# Mutating a nanobody against a bacterial DUF86 domain-containing protein

The starting design was a 121-residue nanobody that sat across the helices and C-terminal tail of its target, a bacterial DUF86 domain-containing protein. All structures and outcomes here came from computation, not measurement.

Target: MEADQLGRLRDILEAARLIARYVANTSENAFLGDTQKQDAVIRRLEIIGEATAHLNENTRREVPALPFRKMRGMRNIVAHEYANVNLKIVWEVATVHVPEVCAALEQFFARQEE

Starting design: QVQLVESGGGLVQAGGSLRLSCAASGFDFSNSIMRWYRQAPGKEREWVAAIVPYDDRTYYADSVKGRFTISRDNAKNTVYLQMNSLKPEDTAVYYCNVLILGPRGTLPKYWGQGTQVTVSA

Folding the sequences together gives this model.
């Protein structure tokens, strides 16, 4: 795997771990009332989506546990429709799908010899 | 300064058990990937086990699954490898390793000095 691709995977993991921290010990109702936390999560989802767009086919084959289609969709939540952001969808992505990203990448890096 | 110090190695008969420890300092322990590797004489170093920050999930090489357990104690900054049902082929120097998850997309890694495990038939 090329260094550029590894760098993008690291950026995705960092963003995913931040989202997990932002929503830790938070209820859906608390999240829906917390504009600062919403903005922080949304920004990290945008970062994941942008980095995913630069992952090549070889990288996708080397990390098959990554949910690439869902990750690509993360950019679409926020990129061009900020005024129409569905915060319940943001909450579901942050609490259901981002943990899948976190687990897949931590497993990938845990098994790698660098 | 990152330090990893392994201990708990020794000589044990096949079927026996040992518990290795790796005392860690100089980094954000609870937010790093901790790993065990081993190297038998004349062989390349091989990955054995890992514990990751997300829910303390653990991963194992196929050769040790069901026999070895990695765990950690964040209060003591220590990672453990419980080795049960030891076999002569488990004879190796065991190394603790850290992969530091940094905010800049870098993954610096550091190695301990190793501890010898010898399993007699």
């Amino acid at each position: 795997m090329e260094a550029d691709q590894l760098g993008r995977l690291r950026d995705i993991l960092e963003a995913a771990r931040l989202i997990a921290r932002y929503v830790a010990n938070t209820s859906e109702n608390a999240f829906l009332g917390d504009t600062q936390k919403q903005d922080a999560v949304i920004r990290r989802l945008e970062i994941i989506g942008e980095a995913t767009a630069h992952l090549n086919e070889n990288t996708r084959r080397e990390v098959p546990a990554l949910p690439f289609r869902k990750m690509r969709g993360m950019r679409n939540i926020v990129a061009h429709e900020y005024a129409n952001v569905n915060l319940k969808i943001v909450w579901e992505v942050a609490t259901v799908h981002v943990p899948e990203v976190c687990a897949a990448l931590e497993q990938f890096f845990a098994r790698q010899e660098e | 300064q990152v330090q990893l110090v392994e201990s708990g190695g020794g000589l044990v008969q096949a079927g026996g058990s040992l518990r290795l420890s790796c005392a860690a300092s100089g980094f954000d322990f609870s937010n790093s990937i901790m790993r065990w590797y081993r190297q038998a004489p004349g062989k390349e170093r091989e990955w054995v086990a890992a514990i990751v920050p997300y829910d303390d999930r653990t991963y194992y090489a196929d050769s040790v699954k069901g026999r070895f357990t990695i765990s950690r104690d964040n209060a003591k900054n220590t990672v453990y490898l419980q080795m049960n049902s030891l076999k002569p082929e488990d004879t190796a120097v065991y190394y603790c390793n850290v992969l530091i998850l940094g905010p800049r997309g870098t993954l610096p890694k550091y190695w301990g000095q190793g501890t010898q495990v010898t399993v007699s038939a």

Numbering is sequential along each chain, not an antibody scheme. CDR1 reached target R17 and F109 to Q112, with framework residues Y37 and W47 alongside. CDR2 lay around target E106, while CDR3 spanned target R10, L13, F109 and E114. Each mutant was compared with its parent sequence, the best design up to that point.

## G105Y

G105 in CDR3 made a backbone hydrogen bond to target R10. With tyrosine in place, the target was predicted to be engaged worse than by the parent sequence. No reliable pose emerged, so poor accommodation of the large ring is only a guess.

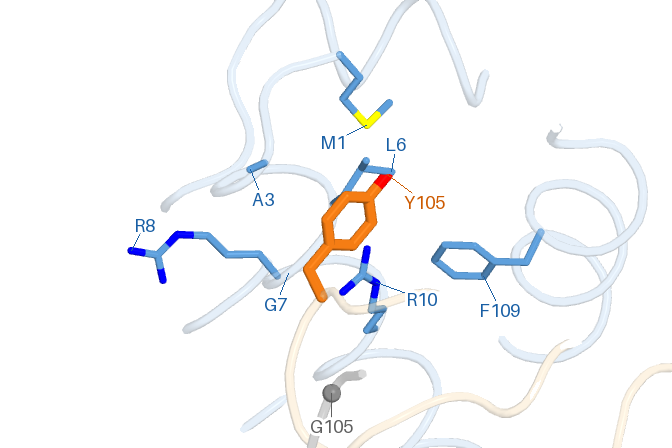
G105Y overlaid on the parent's pose near target G7 and R10, with the old residue gray, the new one orange and target residues blue. The close-ups each come from a single predicted structure, whose polar contacts are dashed; the text goes by what most predictions agree on, which may be fewer bonds.

## P53A

P53 in CDR2 rested against target E106. With alanine there, the binder outperformed the parent sequence in the prediction, and P53A was carried forward. A53 made no lasting contact, but neighboring Y54 moved from target P99 to R17 and hydrogen-bonded target E106 through its side chain instead of its backbone. Removing proline may have let the loop settle better, despite bringing binder D55 near the like-charged E106.

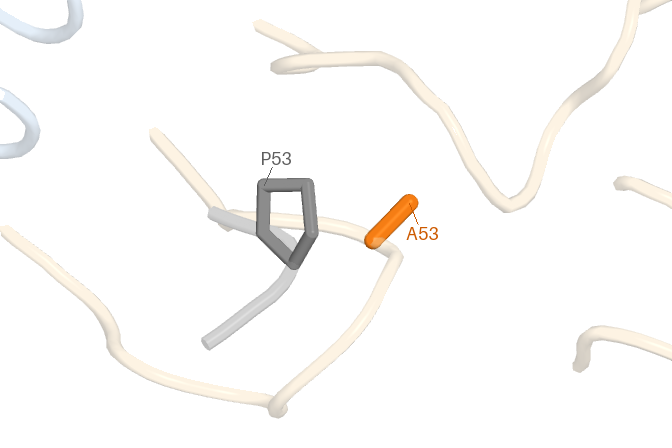
P53A, with the earlier binder overlaid on the new pose.

## G102P

The backbone of G102 in CDR3 hydrogen-bonded to target R10. Predicted affinity was greatly diminished versus the parent sequence, and the binder could not be placed reliably. Proline restricts the backbone and lacks an amide hydrogen, which may have disrupted this turn.

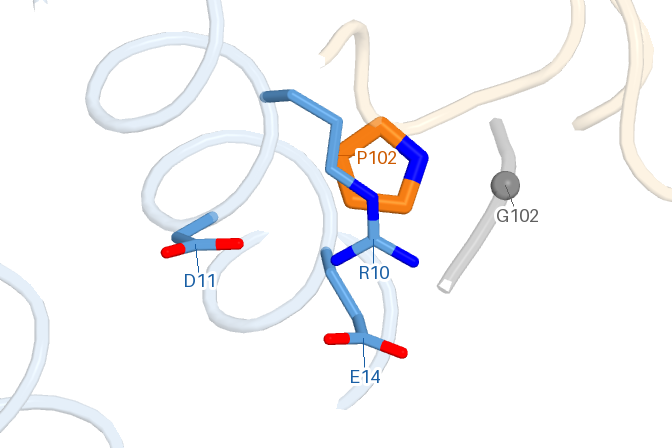
G102P overlaid on the parent's pose near target R10, D11 and E14.

## R35K and Y54F

R35 in CDR1 hydrogen-bonded to the backbone of target F109 and Q112 and touched A110, while Y54 contacted target R17 and E106. In the double mutant, predicted recognition was far poorer, with no dependable pose. Both mutations removed hydrogen-bonding groups, but their effects could not be separated.

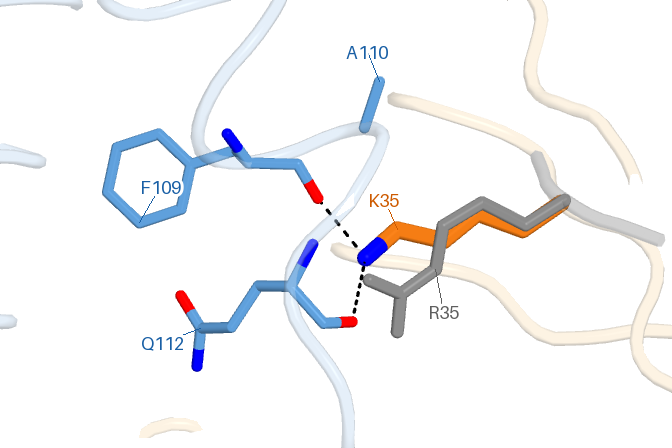
R35K beside target F109, A110 and Q112.

## P103E

P103 in CDR3 only grazed target R10. The mutation was predicted to destabilize the complex. E103 made a backbone hydrogen bond to that arginine, though no salt bridge, and binder L101 also gained contact with it. These gains did not explain the decline.

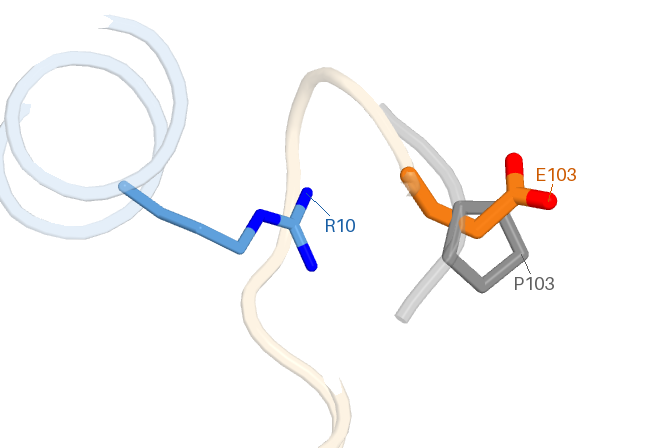
P103E beside target R10.

## R57S

R57 in CDR2 formed a salt bridge with target E106. According to the model, serine sharply decreased binding and left the pose uncertain. It was perhaps too short to reach the glutamate.

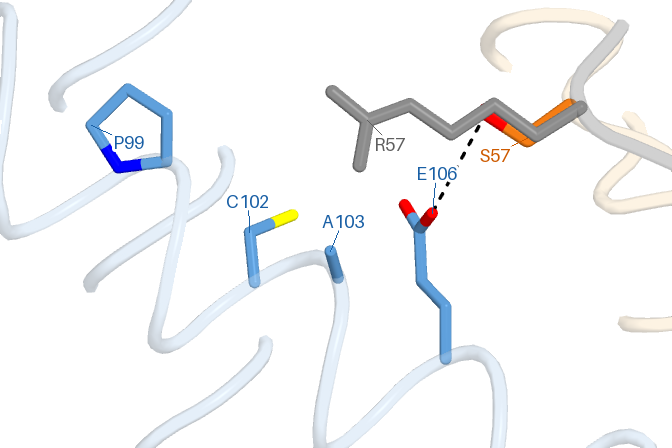
R57S near target A103 and E106.

## L107Y

L107 in CDR3 nestled among target L6, R10 and F109. With tyrosine in place, modelled engagement was far worse than for the parent sequence. No credible pose was found; a large ring with a polar tip probably suited this greasy patch poorly.

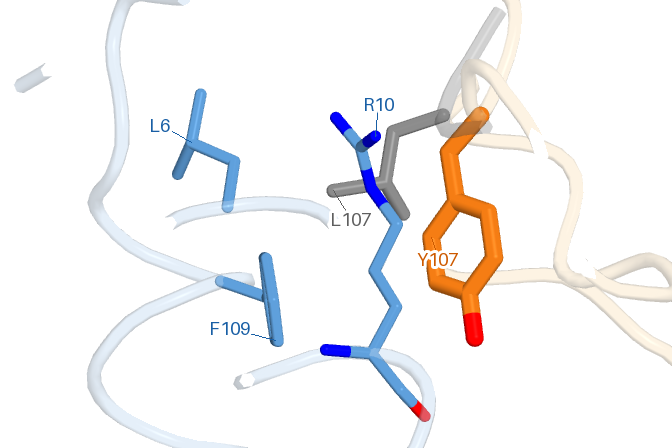
L107Y beside target L6, R10 and F109.

## V52R

V52 in CDR2 lay against target E106. With arginine there, the binder was predicted to underperform the parent sequence badly, and its placement was unresolved. Crowding may have outweighed any attraction to the glutamate.

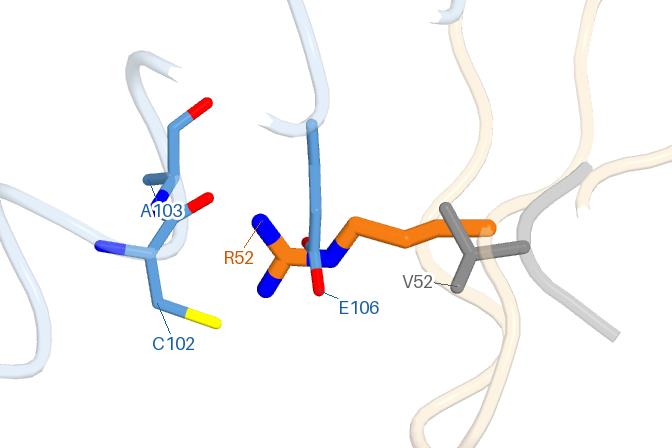
V52R overlaid on the parent's pose near target C102, A103 and E106.

## L107F

This mutation replaced the leucine touching target L6, R10 and F109 with phenylalanine. Computed affinity fell below that of the parent sequence. The ring kept target R10 and F109 but traded L6 for L13, which binder L101 no longer touched. Hydrogen bonds from binder R35 to target Q112 and binder Y60 to target R111 also disappeared, suggesting that the extra bulk shifted the interface.

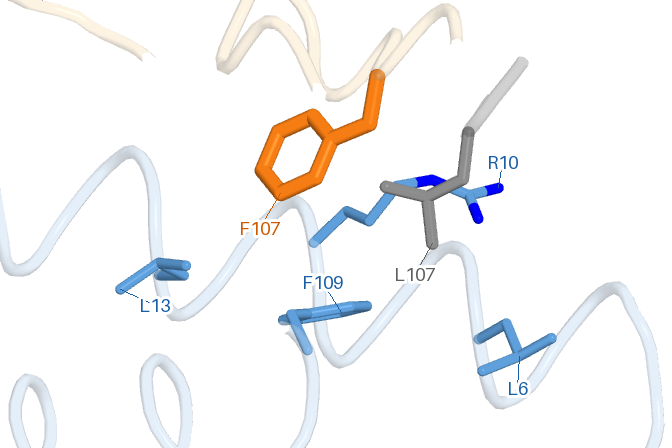
L107F among target L6, R10, L13 and F109.

## R35L

Binder R35 held the target backbone at F109 and Q112, where the last helix ended. In the leucine mutant, modelled recognition was much poorer, with no trustworthy pose. Leucine's side chain cannot donate hydrogen bonds to exposed carbonyls, a likely reason for the loss.

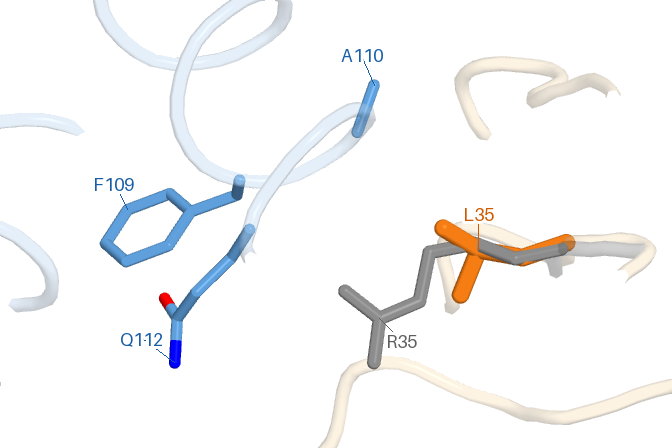
R35L overlaid on the parent's pose near target F109, A110 and Q112.

## L99V

L99 in CDR3 leaned on target F109. Valine was predicted to destabilize the complex severely. The pose was uncertain, but the shorter, beta-branched side chain may have fallen short of the ring.

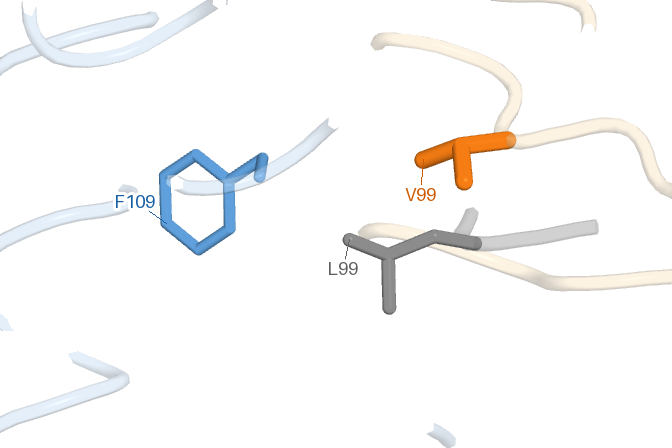
L99V beside target F109.

## G102D

Here aspartate replaced the glycine whose backbone bonded to target R10. According to the model, binding decreased steeply, and no settled pose emerged. Since proline had also failed, the loop probably needed glycine's small size or flexibility more than a complementary charge.

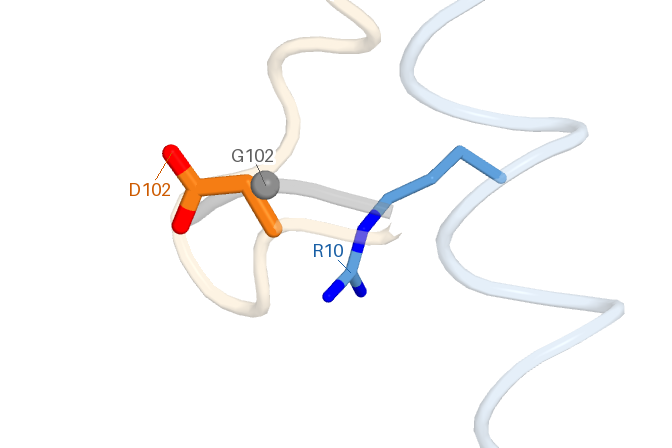
G102D overlaid on the parent's pose near target R10.

## K109H

K109 in CDR3 made a salt bridge with the target's terminal E114. With histidine in place, predicted engagement was far weaker than for the parent sequence, without a reliable pose. Shorter and mostly neutral, histidine presumably could not maintain the pairing.

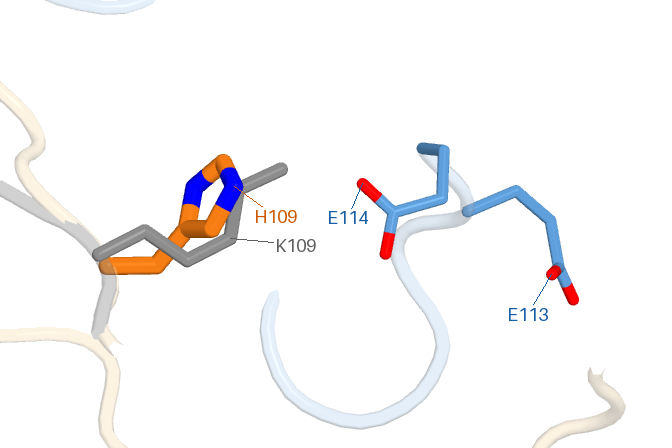
K109H overlaid on the parent's pose near target E113 and E114.

## R104P and L107V

In CDR3, R104 brushed target R10 and D11, while L107 sat against target L6, R10 and F109. With both mutations, the binder was predicted to outperform the parent sequence, and both were kept. P104 and V107 retained those contacts, while binder L101 lost target R17, so the contacts did not explain the gain. Proline may have stiffened the loop, or valine may have fitted more easily; neither was tested alone.

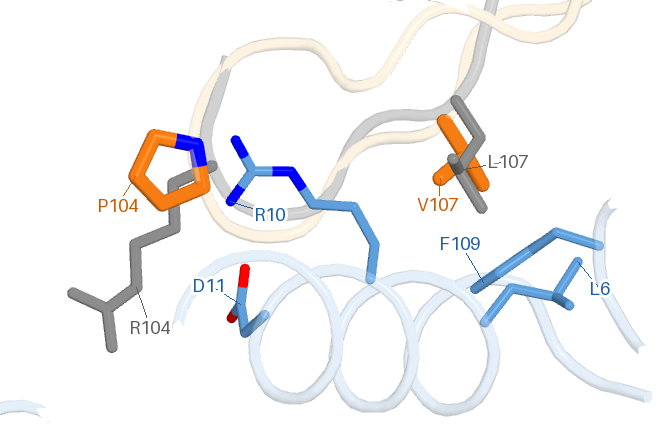
R104P and L107V near target L6, R10, D11 and F109.

## I100E, G105H and P108A

In CDR3, I100 and P108 had no persistent target contacts, and the G105 backbone now bonded to target D11. Predicted affinity improved over the parent sequence, and all three mutations were carried forward. H105 kept the backbone bond, added a side-chain hydrogen bond to D11 and lay against target G7 and R8. Binder L101 and P103 gained contacts with target R10, while E100 and A108 made no steady contact.

Histidine plausibly offered a polar fit that tyrosine had not. However, the surrounding loop had also changed, and no single mutation could take the credit.

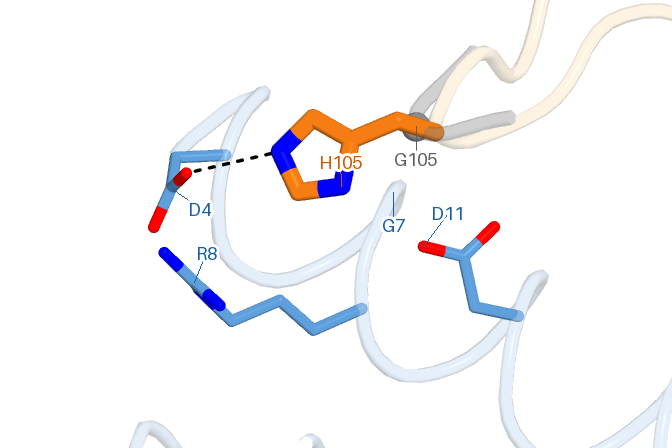
G105H near target D4, G7, R8 and D11.

## Y59S

Y59 in CDR2 hydrogen-bonded to target E106 and covered target Q107 and A110. In the serine mutant, computed recognition was poorer. S59 merely skimmed A110, suggesting that tyrosine's reach and broad surface mattered along this helix.

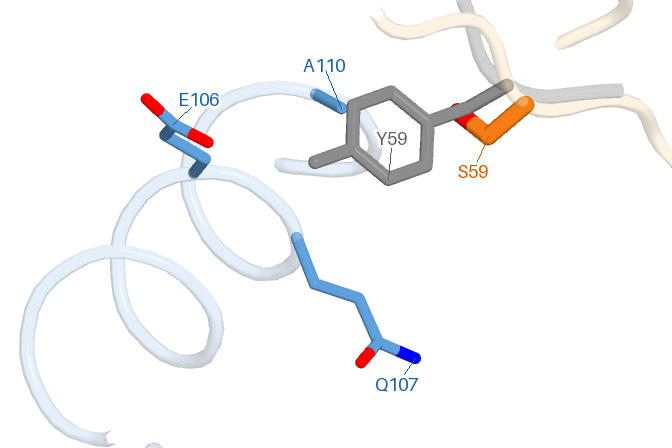
Y59S beside target E106, Q107 and A110.

## R57N

Binder R57 still formed its salt bridge with target E106. Asparagine was predicted to stabilize the complex and was kept. N57 hydrogen-bonded to E106, while target E114 gained a salt bridge with binder R35 and contact with binder Y37. Taken with the serine result, this suggested that reaching E106 with a hydrogen-bond donor mattered more than positive charge.

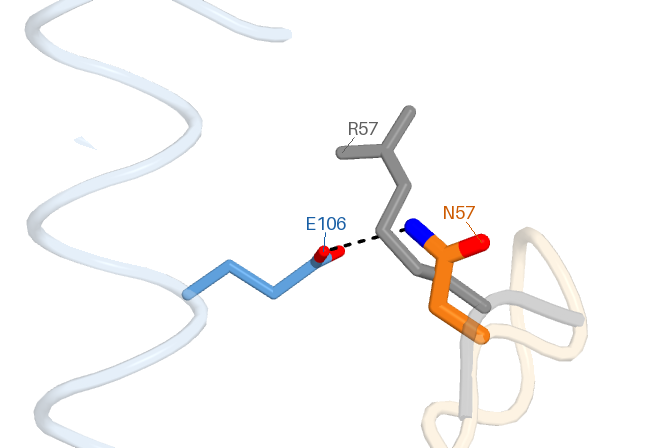
R57N beside target E106.

## The resulting design and what the predictions favor

The best design combined P53A, R57N, I100E, R104P, G105H, L107V and P108A, and its predicted binding was far better than the starting design's.

Final sequence: QVQLVESGGGLVQAGGSLRLSCAASGFDFSNSIMRWYRQAPGKEREWVAAIVAYDDNTYYADSVKGRFTISRDNAKNTVYLQMNSLKPEDTAVYYCNVLELGPPHTVAKYWGQGTQVTVSA

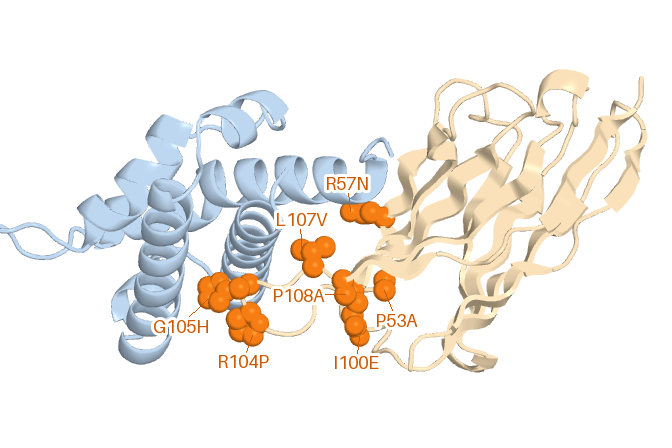
The final complex, with the target pale blue, the binder pale orange and the mutated side chains as orange spheres.

At the end of the target's last helix and along its acidic tail, the predictions favored long, positive side chains, binder R35 and K109. Around target F109 they favored well-sized aliphatic residues: leucine at binder position 99, and valine or leucine at 107. Near target E106, the preferred arrangement was compact V52 and A53 with hydrogen-bond donors Y54, N57 and Y59. Facing target R10 and D11, it was glycine at binder position 102 and, with its accompanying mutations, histidine at 105.

The predictions argued against aromatic rings at binder position 107, tyrosine at 105, arginine at 52, glutamate at 103, proline or aspartate at 102, valine at 99, serine at 57 or 59, and losing the charge at 35 or 109. Overall, they favored side chains of suitable size and reach over simply adding an opposite charge beside a charged target residue.